# Editing an antibody Fv against an ArsR family regulator

The target is an ArsR family transcriptional regulator from the TACK group, possibly a single domain of it: MEVEKVASALNSELRREILKVLAGEPETALGVLNKLKERGIKVRYRETVYRALEKLVEANLVEKFYKRGRGICYGLLVNHILLRIDEEKISIEGKKRIHSRSPVR

The starting antibody Fv, numbered sequentially along each chain: VH: EVQLVQSGAEVKKPGSSVKVSCKASGYTFTDYDMHWVRQAPGQGLEWIGYIDPEKGDTKYAQKFQGRVTLTSDKSTSTAYMELSSLRSEDTAVYYCARFDARRIAMDVWGQGTTVTVSS VL: DIQMTQSPSSLSASVGDRVTITCRASEHVESVVSWYQQKPGKVPKLLIYNANKLQEGVPSRFSGSGSGTDFTLTISSLQPEDVATYYCQHFYREPFTFGQGTRLEIK

Modelled complex:
């Protein structure tokens, strides 16, 4: 994972709220929009949610996949992030602790 | 080493049916949907439909609905396409292609099966 | 059904040229567009997936861009082996239609 991309992705309240939605289960962009509205987050347009989701995918925090009957879905790749700082570099690793599996084909 | 090997060329008369096979190897057959695409001589690619080999669920383009049947056999890792009521405009190369849901693309293609429909 | 319209239908270019092929969707398809190369007498081969991701084994001179309705395949420096017909395809909603193809030739 690239430290800069992860930091940039997390530096958005909207994207952090999206991550919390996906922690429950994978969703389509429309499903995410609807759950954000149910949680009182002010967002009107699916396109705004779609662009936010794509930034999370680019940061390797979220995966994108096709699911029959639903279309394009997004799910967490990771739910834990380890930041390592030493004299030579700063590096970041993600992992997923299993309470429920991400649906992937 | 993922491979899709299709059955051989077919010559058919109008009004008959053809069944093309597509044998998969090098991967878990039931983990990937199988798509079918055709290409008439000198023409572009035309999507026919797909099958989920685990559940048997299918989806077809409207143009082929009622004439195409997609099936699969888990025990032989083989997908089948049957096209009925053949016409001369069904003359084409028919491809099977594996759909990778993570890439959202057809990542591996069979070699194609030429079907010729003539009187 | 979502229509994919490629432009140009054919083009001729010199080795070393930068080549651009476009694909326009009749509806917003997000970024779920793939590009395929079909060399003469060969089967189609995946080049680009999800609009801008390069498939394994594909030369880095190929790139893709776009989102929504307008998508572009670019060859940064045309090589003789790039003579082919190129197709876009969307995966937003069934049927998963292809563009009509763009035939690329060397001058």

The site on the target spans helical residues, including R46, E47, Y50 and E54, strand residues E63 to Y66, I72 and Y74, and the loop residue R68. The heavy chain faces the loop, the light chain faces the helical part, and both reach the strands. Every structure and outcome here comes from computation, not measurement. Each trial edits the template, meaning the best design so far.

## 1. Heavy-chain D52->L + light-chain F91->Y + E94->S

Predicted binding after these edits is reduced. In the template, D52 in CDR-H2 forms salt bridges with target R68 and R105. In CDR-L3, E94 hydrogen-bonds to target Y66, while F91 only grazes target Y66 and I72. The variant cannot be placed reliably on the target. Removing the carboxylates may cost polar contacts, but no single edit can be blamed.

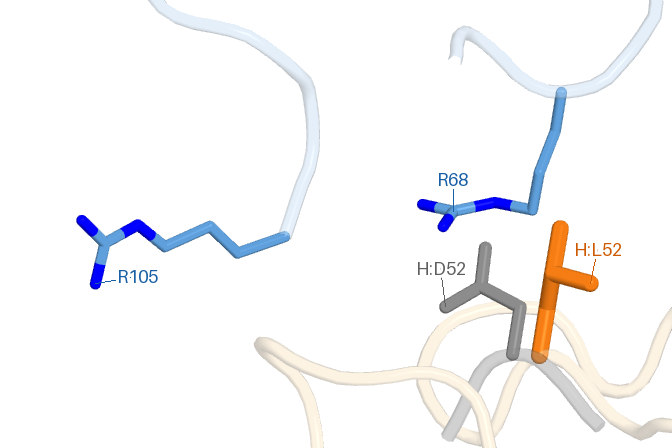
Heavy-chain D52->L with target R68 and R105, showing the old side chain in gray, the new one in orange and target residues in blue. Dashes in these pictures mark polar contacts in a single prediction; some don't hold up in repeat predictions, and the text doesn't count them.

## 2. Light-chain E30->D + V32->I + F96->M

Introduced into the template, these edits produce a large loss in predicted binding. In CDR-L1, E30 pairs with target R46 and lies against target Y50, and V32 rests on target I72. F96 in CDR-L3 meets target Y66. No dependable pose emerges afterwards. The edits look mild, but a shorter acid, a bulkier branch and a missing ring may together spoil the fit.

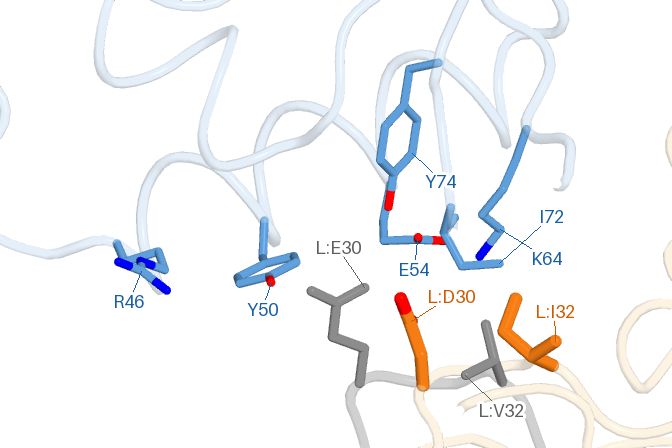
Light-chain E30->D + V32->I with target R46, Y50, E54, K64, I72 and Y74.

## 3. Heavy-chain A105->I

The predicted affinity conferred by A105->I far exceeds that of the template. Neither side chain at this CDR-H3 position keeps a stable contact with the target. Elsewhere, light-chain E30 gains a hydrogen bond to target Y74, and light-chain S31 loses one to target Y50. That exchange hardly explains so large a gain; the bigger, branched side chain may instead brace the loop. The edit is carried forward.

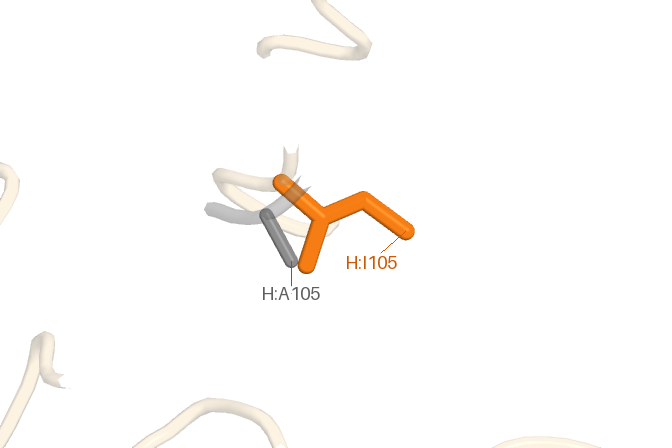
Heavy-chain A105->I, with no target residue near enough to draw.

## 4. Heavy-chain D52->F

D52->F is predicted to make the Fv bind better. The aspartate's salt bridges to target R68 and R105 disappear, as does one from heavy-chain D33 to R105, but the phenylalanine still lies against R68. Aromatic rings can stack favorably on arginine, which may make up for the lost charge. This edit joins A105->I in the template.

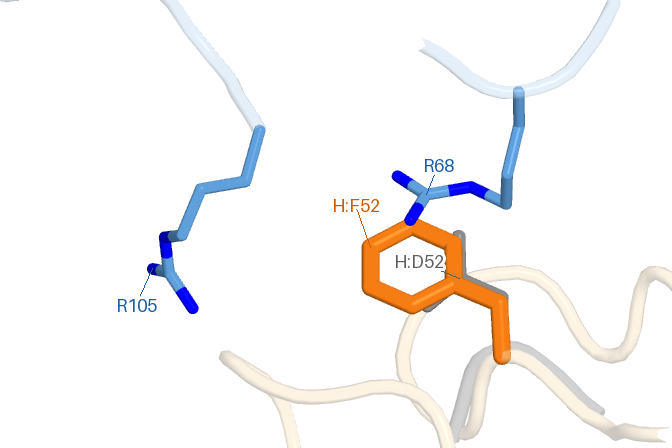
Heavy-chain D52->F with target R68 and R105.

## 5. Heavy-chain F99->D

Versus the template, F99->D is expected to bind far worse. F99 in CDR-H3 presses against target Y66, and the variant has no trustworthy pose. A short, charged side chain probably both removes aromatic packing and is costly to shield from water.

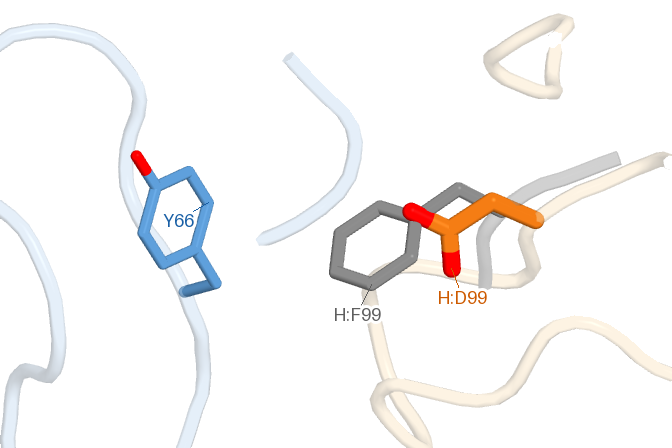
Heavy-chain F99->D with target Y66.

## 6. Heavy-chain D33->E + R102->A + light-chain N50->Y

Computed binding after these edits is greatly reduced. In the template, D33 in CDR-H1 forms a salt bridge with target R68, R102 in CDR-H3 pairs with target E63, and N50 in CDR-L2 hydrogen-bonds to target K64. The variant's placement is uncertain. Disturbing polar links across the site may explain the loss, though this trial cannot apportion it.

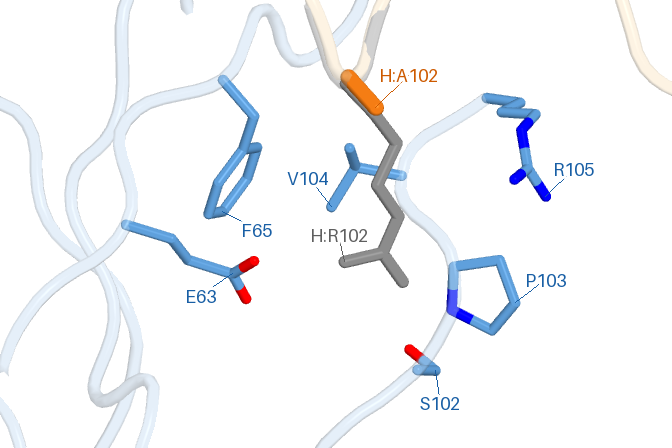
Heavy-chain R102->A with target E63, F65 and S102 to R105.

## 7. Light-chain R93->N

Introduced into the template, R93->N produces essentially no net change in predicted binding. Neither residue at this CDR-L3 position engages the target consistently, so the positive charge appears dispensable. The template keeps R93.

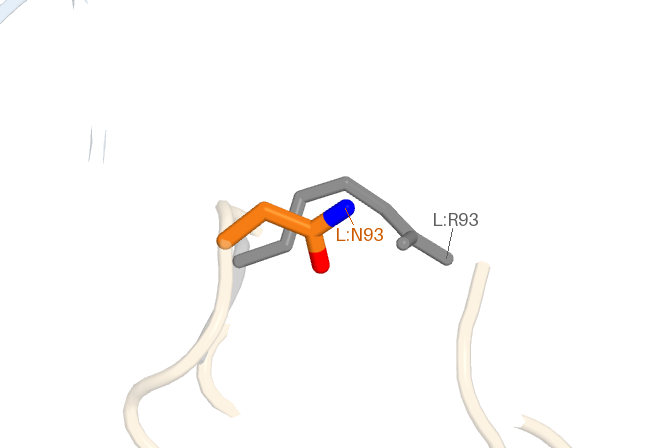
Light-chain R93->N, with no target residue near enough to draw.

## 8. Light-chain N50->Y

The modelled affinity conferred by N50->Y alone trails that of the template. The asparagine hydrogen-bonds to target K64; the tyrosine leans on that lysine and bonds to its backbone. Meanwhile, light-chain S31 trades its hydrogen bond to K64 for one to target Y50. The ring may disrupt a polar arrangement better served by small side chains.

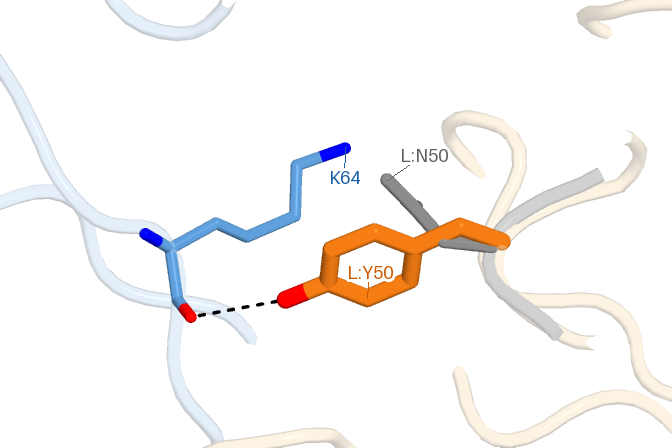
Light-chain N50->Y with target K64.

## 9. Light-chain S31->M

S31->M is predicted to leave the Fv binding much as before. The CDR-L1 serine hydrogen-bonds to target K64 and, through its backbone, to target Y50. Methionine instead rests against target E54, and this packing may offset the lost bonds. The template keeps S31.

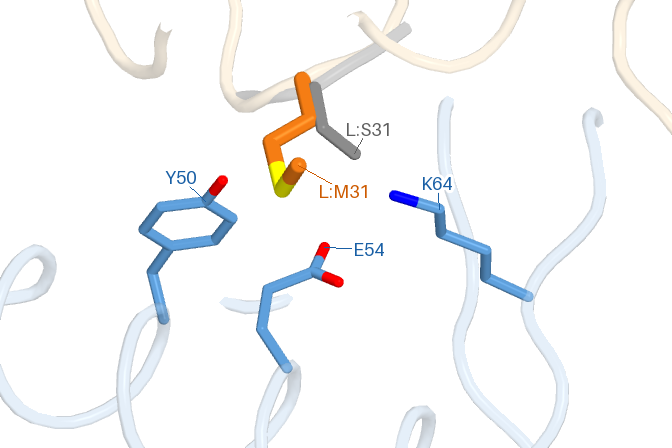
Light-chain S31->M with target Y50, E54 and K64.

## 10. Light-chain V32->M

Versus the template, V32->M is expected to bind worse. Valine sits against target I72, while methionine touches I72 and also reaches target K64. Wider contact need not help: the long, flexible chain may crowd the lysine or fit less snugly than compact valine.

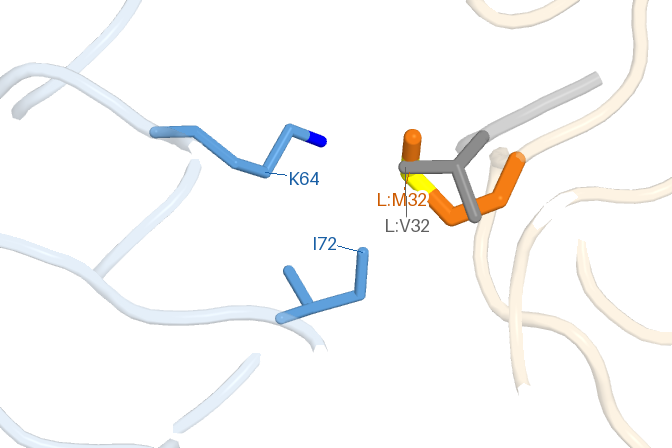
Light-chain V32->M with target K64 and I72.

## 11. Heavy-chain Y32->F

Predicted binding after Y32->F is about unchanged. Neither ring at this CDR-H1 position makes lasting contact with the target. The salt bridge from heavy-chain R102 to target E63 disappears, suggesting that it contributes little. The template keeps Y32.

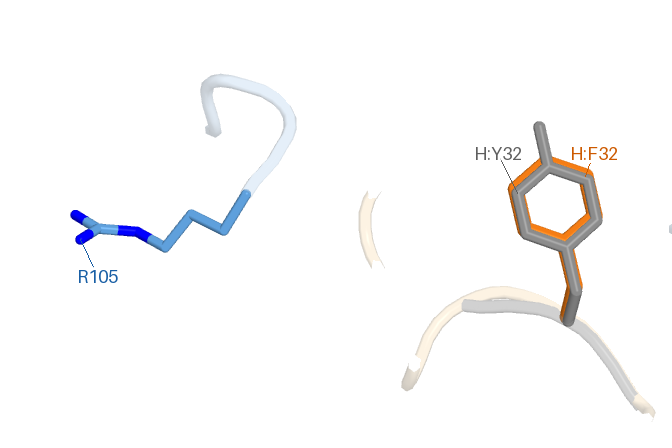
Heavy-chain Y32->F with target R105.

## 12. Light-chain S31->L + F91->Y + F96->R

Introduced into the template, these edits produce a large loss in computed binding. Beforehand, S31 bonds to target Y50 and K64, F91 brushes target Y66 and I72, and F96 lies against Y66. The new contacts cannot be assigned with confidence. A charge in place of the F96 ring is a plausible cause, especially as position 31 tolerates methionine, but that edit is not tested alone.

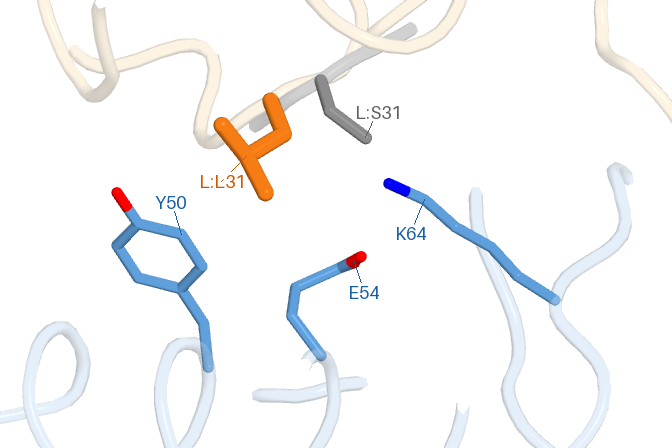
Light-chain S31->L with target Y50, E54 and K64.

## 13. Light-chain Y92->D

The predicted affinity conferred by Y92->D falls far below that of the template. Y92 in CDR-L3 hydrogen-bonds to target R46. Aspartate, despite its complementary charge, does not pair with R46 and merely skims target I72. Light-chain S31 and N50 lose their hydrogen bonds to target K64, which light-chain E30 and V32 now contact, while S31 gains a bond to target Y50. The tyrosine's reach and bulk may help seat the light chain.

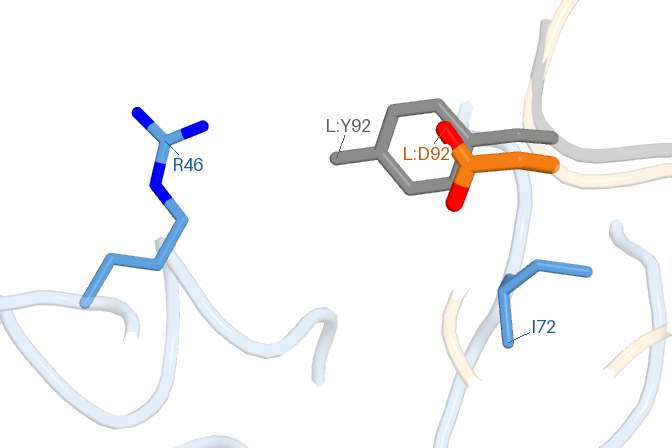
Light-chain Y92->D with target R46 and I72.

## 14. Heavy-chain F52->D + A101->P + M106->F

Together, these edits are predicted to make the Fv bind better. D52 stays against target R68 and restores the salt bridge. In CDR-H3, P101 keeps alanine's packing and backbone-to-backbone hydrogen bond with target Y66, while position 106 has no persistent target contact before or after. Heavy-chain D57 also gains a salt bridge with R68, and light-chain E94 gains packing against Y66.

Proline may stiffen the loop and F106 may support it, but the credit cannot be divided, particularly since F52 was favored over D52 on its own. All three edits are carried forward.

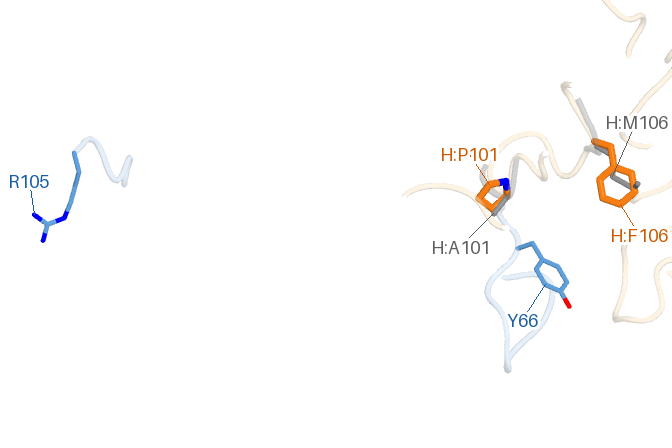
Heavy-chain A101->P + M106->F with target Y66 and R105.

## 15. Heavy-chain D100->H + P101->E + light-chain F91->N

Versus the template, this combination is expected to bind worse. E101 keeps the backbone hydrogen bond to target Y66 but loses proline's packing there. Position 100 in CDR-H3 holds no regular target contact either way, and light-chain position 91 still only grazes target Y66 and I72. Light-chain framework residue S67 gains a hydrogen bond to target Y50. Lost packing or a looser loop may outweigh that, although the edits are not separated.

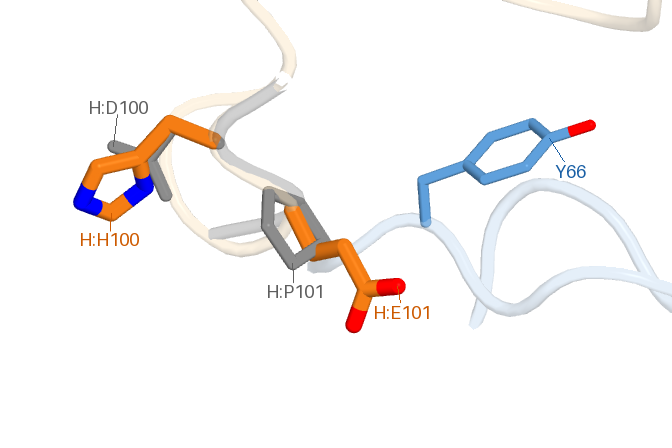
Heavy-chain D100->H + P101->E with target Y66.

## The resulting design

The best design comes from trial 14 and is predicted to bind far better than the start. It carries heavy-chain A101->P + A105->I + M106->F, with position 52 back at aspartate.

Its sequence: VH: EVQLVQSGAEVKKPGSSVKVSCKASGYTFTDYDMHWVRQAPGQGLEWIGYIDPEKGDTKYAQKFQGRVTLTSDKSTSTAYMELSSLRSEDTAVYYCARFDPRRIIFDVWGQGTTVTVSS VL: DIQMTQSPSSLSASVGDRVTITCRASEHVESVVSWYQQKPGKVPKLLIYNANKLQEGVPSRFSGSGSGTDFTLTISSLQPEDVATYYCQHFYREPFTFGQGTRLEIK

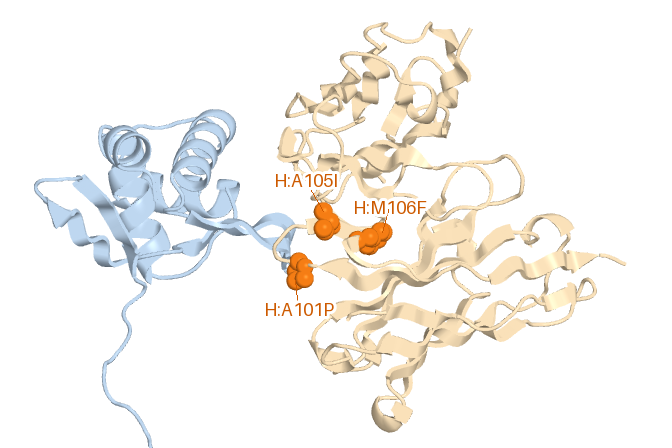
The whole final complex, with the target in pale blue, the binder in pale orange and side chains that differ from the start as orange spheres.

## What this target wants from a binder

The predictions favor ring-shaped and nonpolar side chains around target Y66: heavy-chain F99, P101 and I104 and light-chain F96, with a backbone hydrogen bond from position 101. Around target R68, they favor the heavy-chain acids D33, D52 and D57 alongside heavy-chain Y50, though phenylalanine also suits position 52.

On the light chain, they favor compact V32 against target I72, small polar N50 at target K64, and the large ring of Y92, which ends up against I72. Residues without direct contacts matter too: isoleucine at heavy-chain 105 gives the largest predicted gain.

The predictions argue against replacing heavy-chain F99 or light-chain Y92 with aspartate, adding bulk at light-chain 32 or 50, and disturbing several established contacts at once.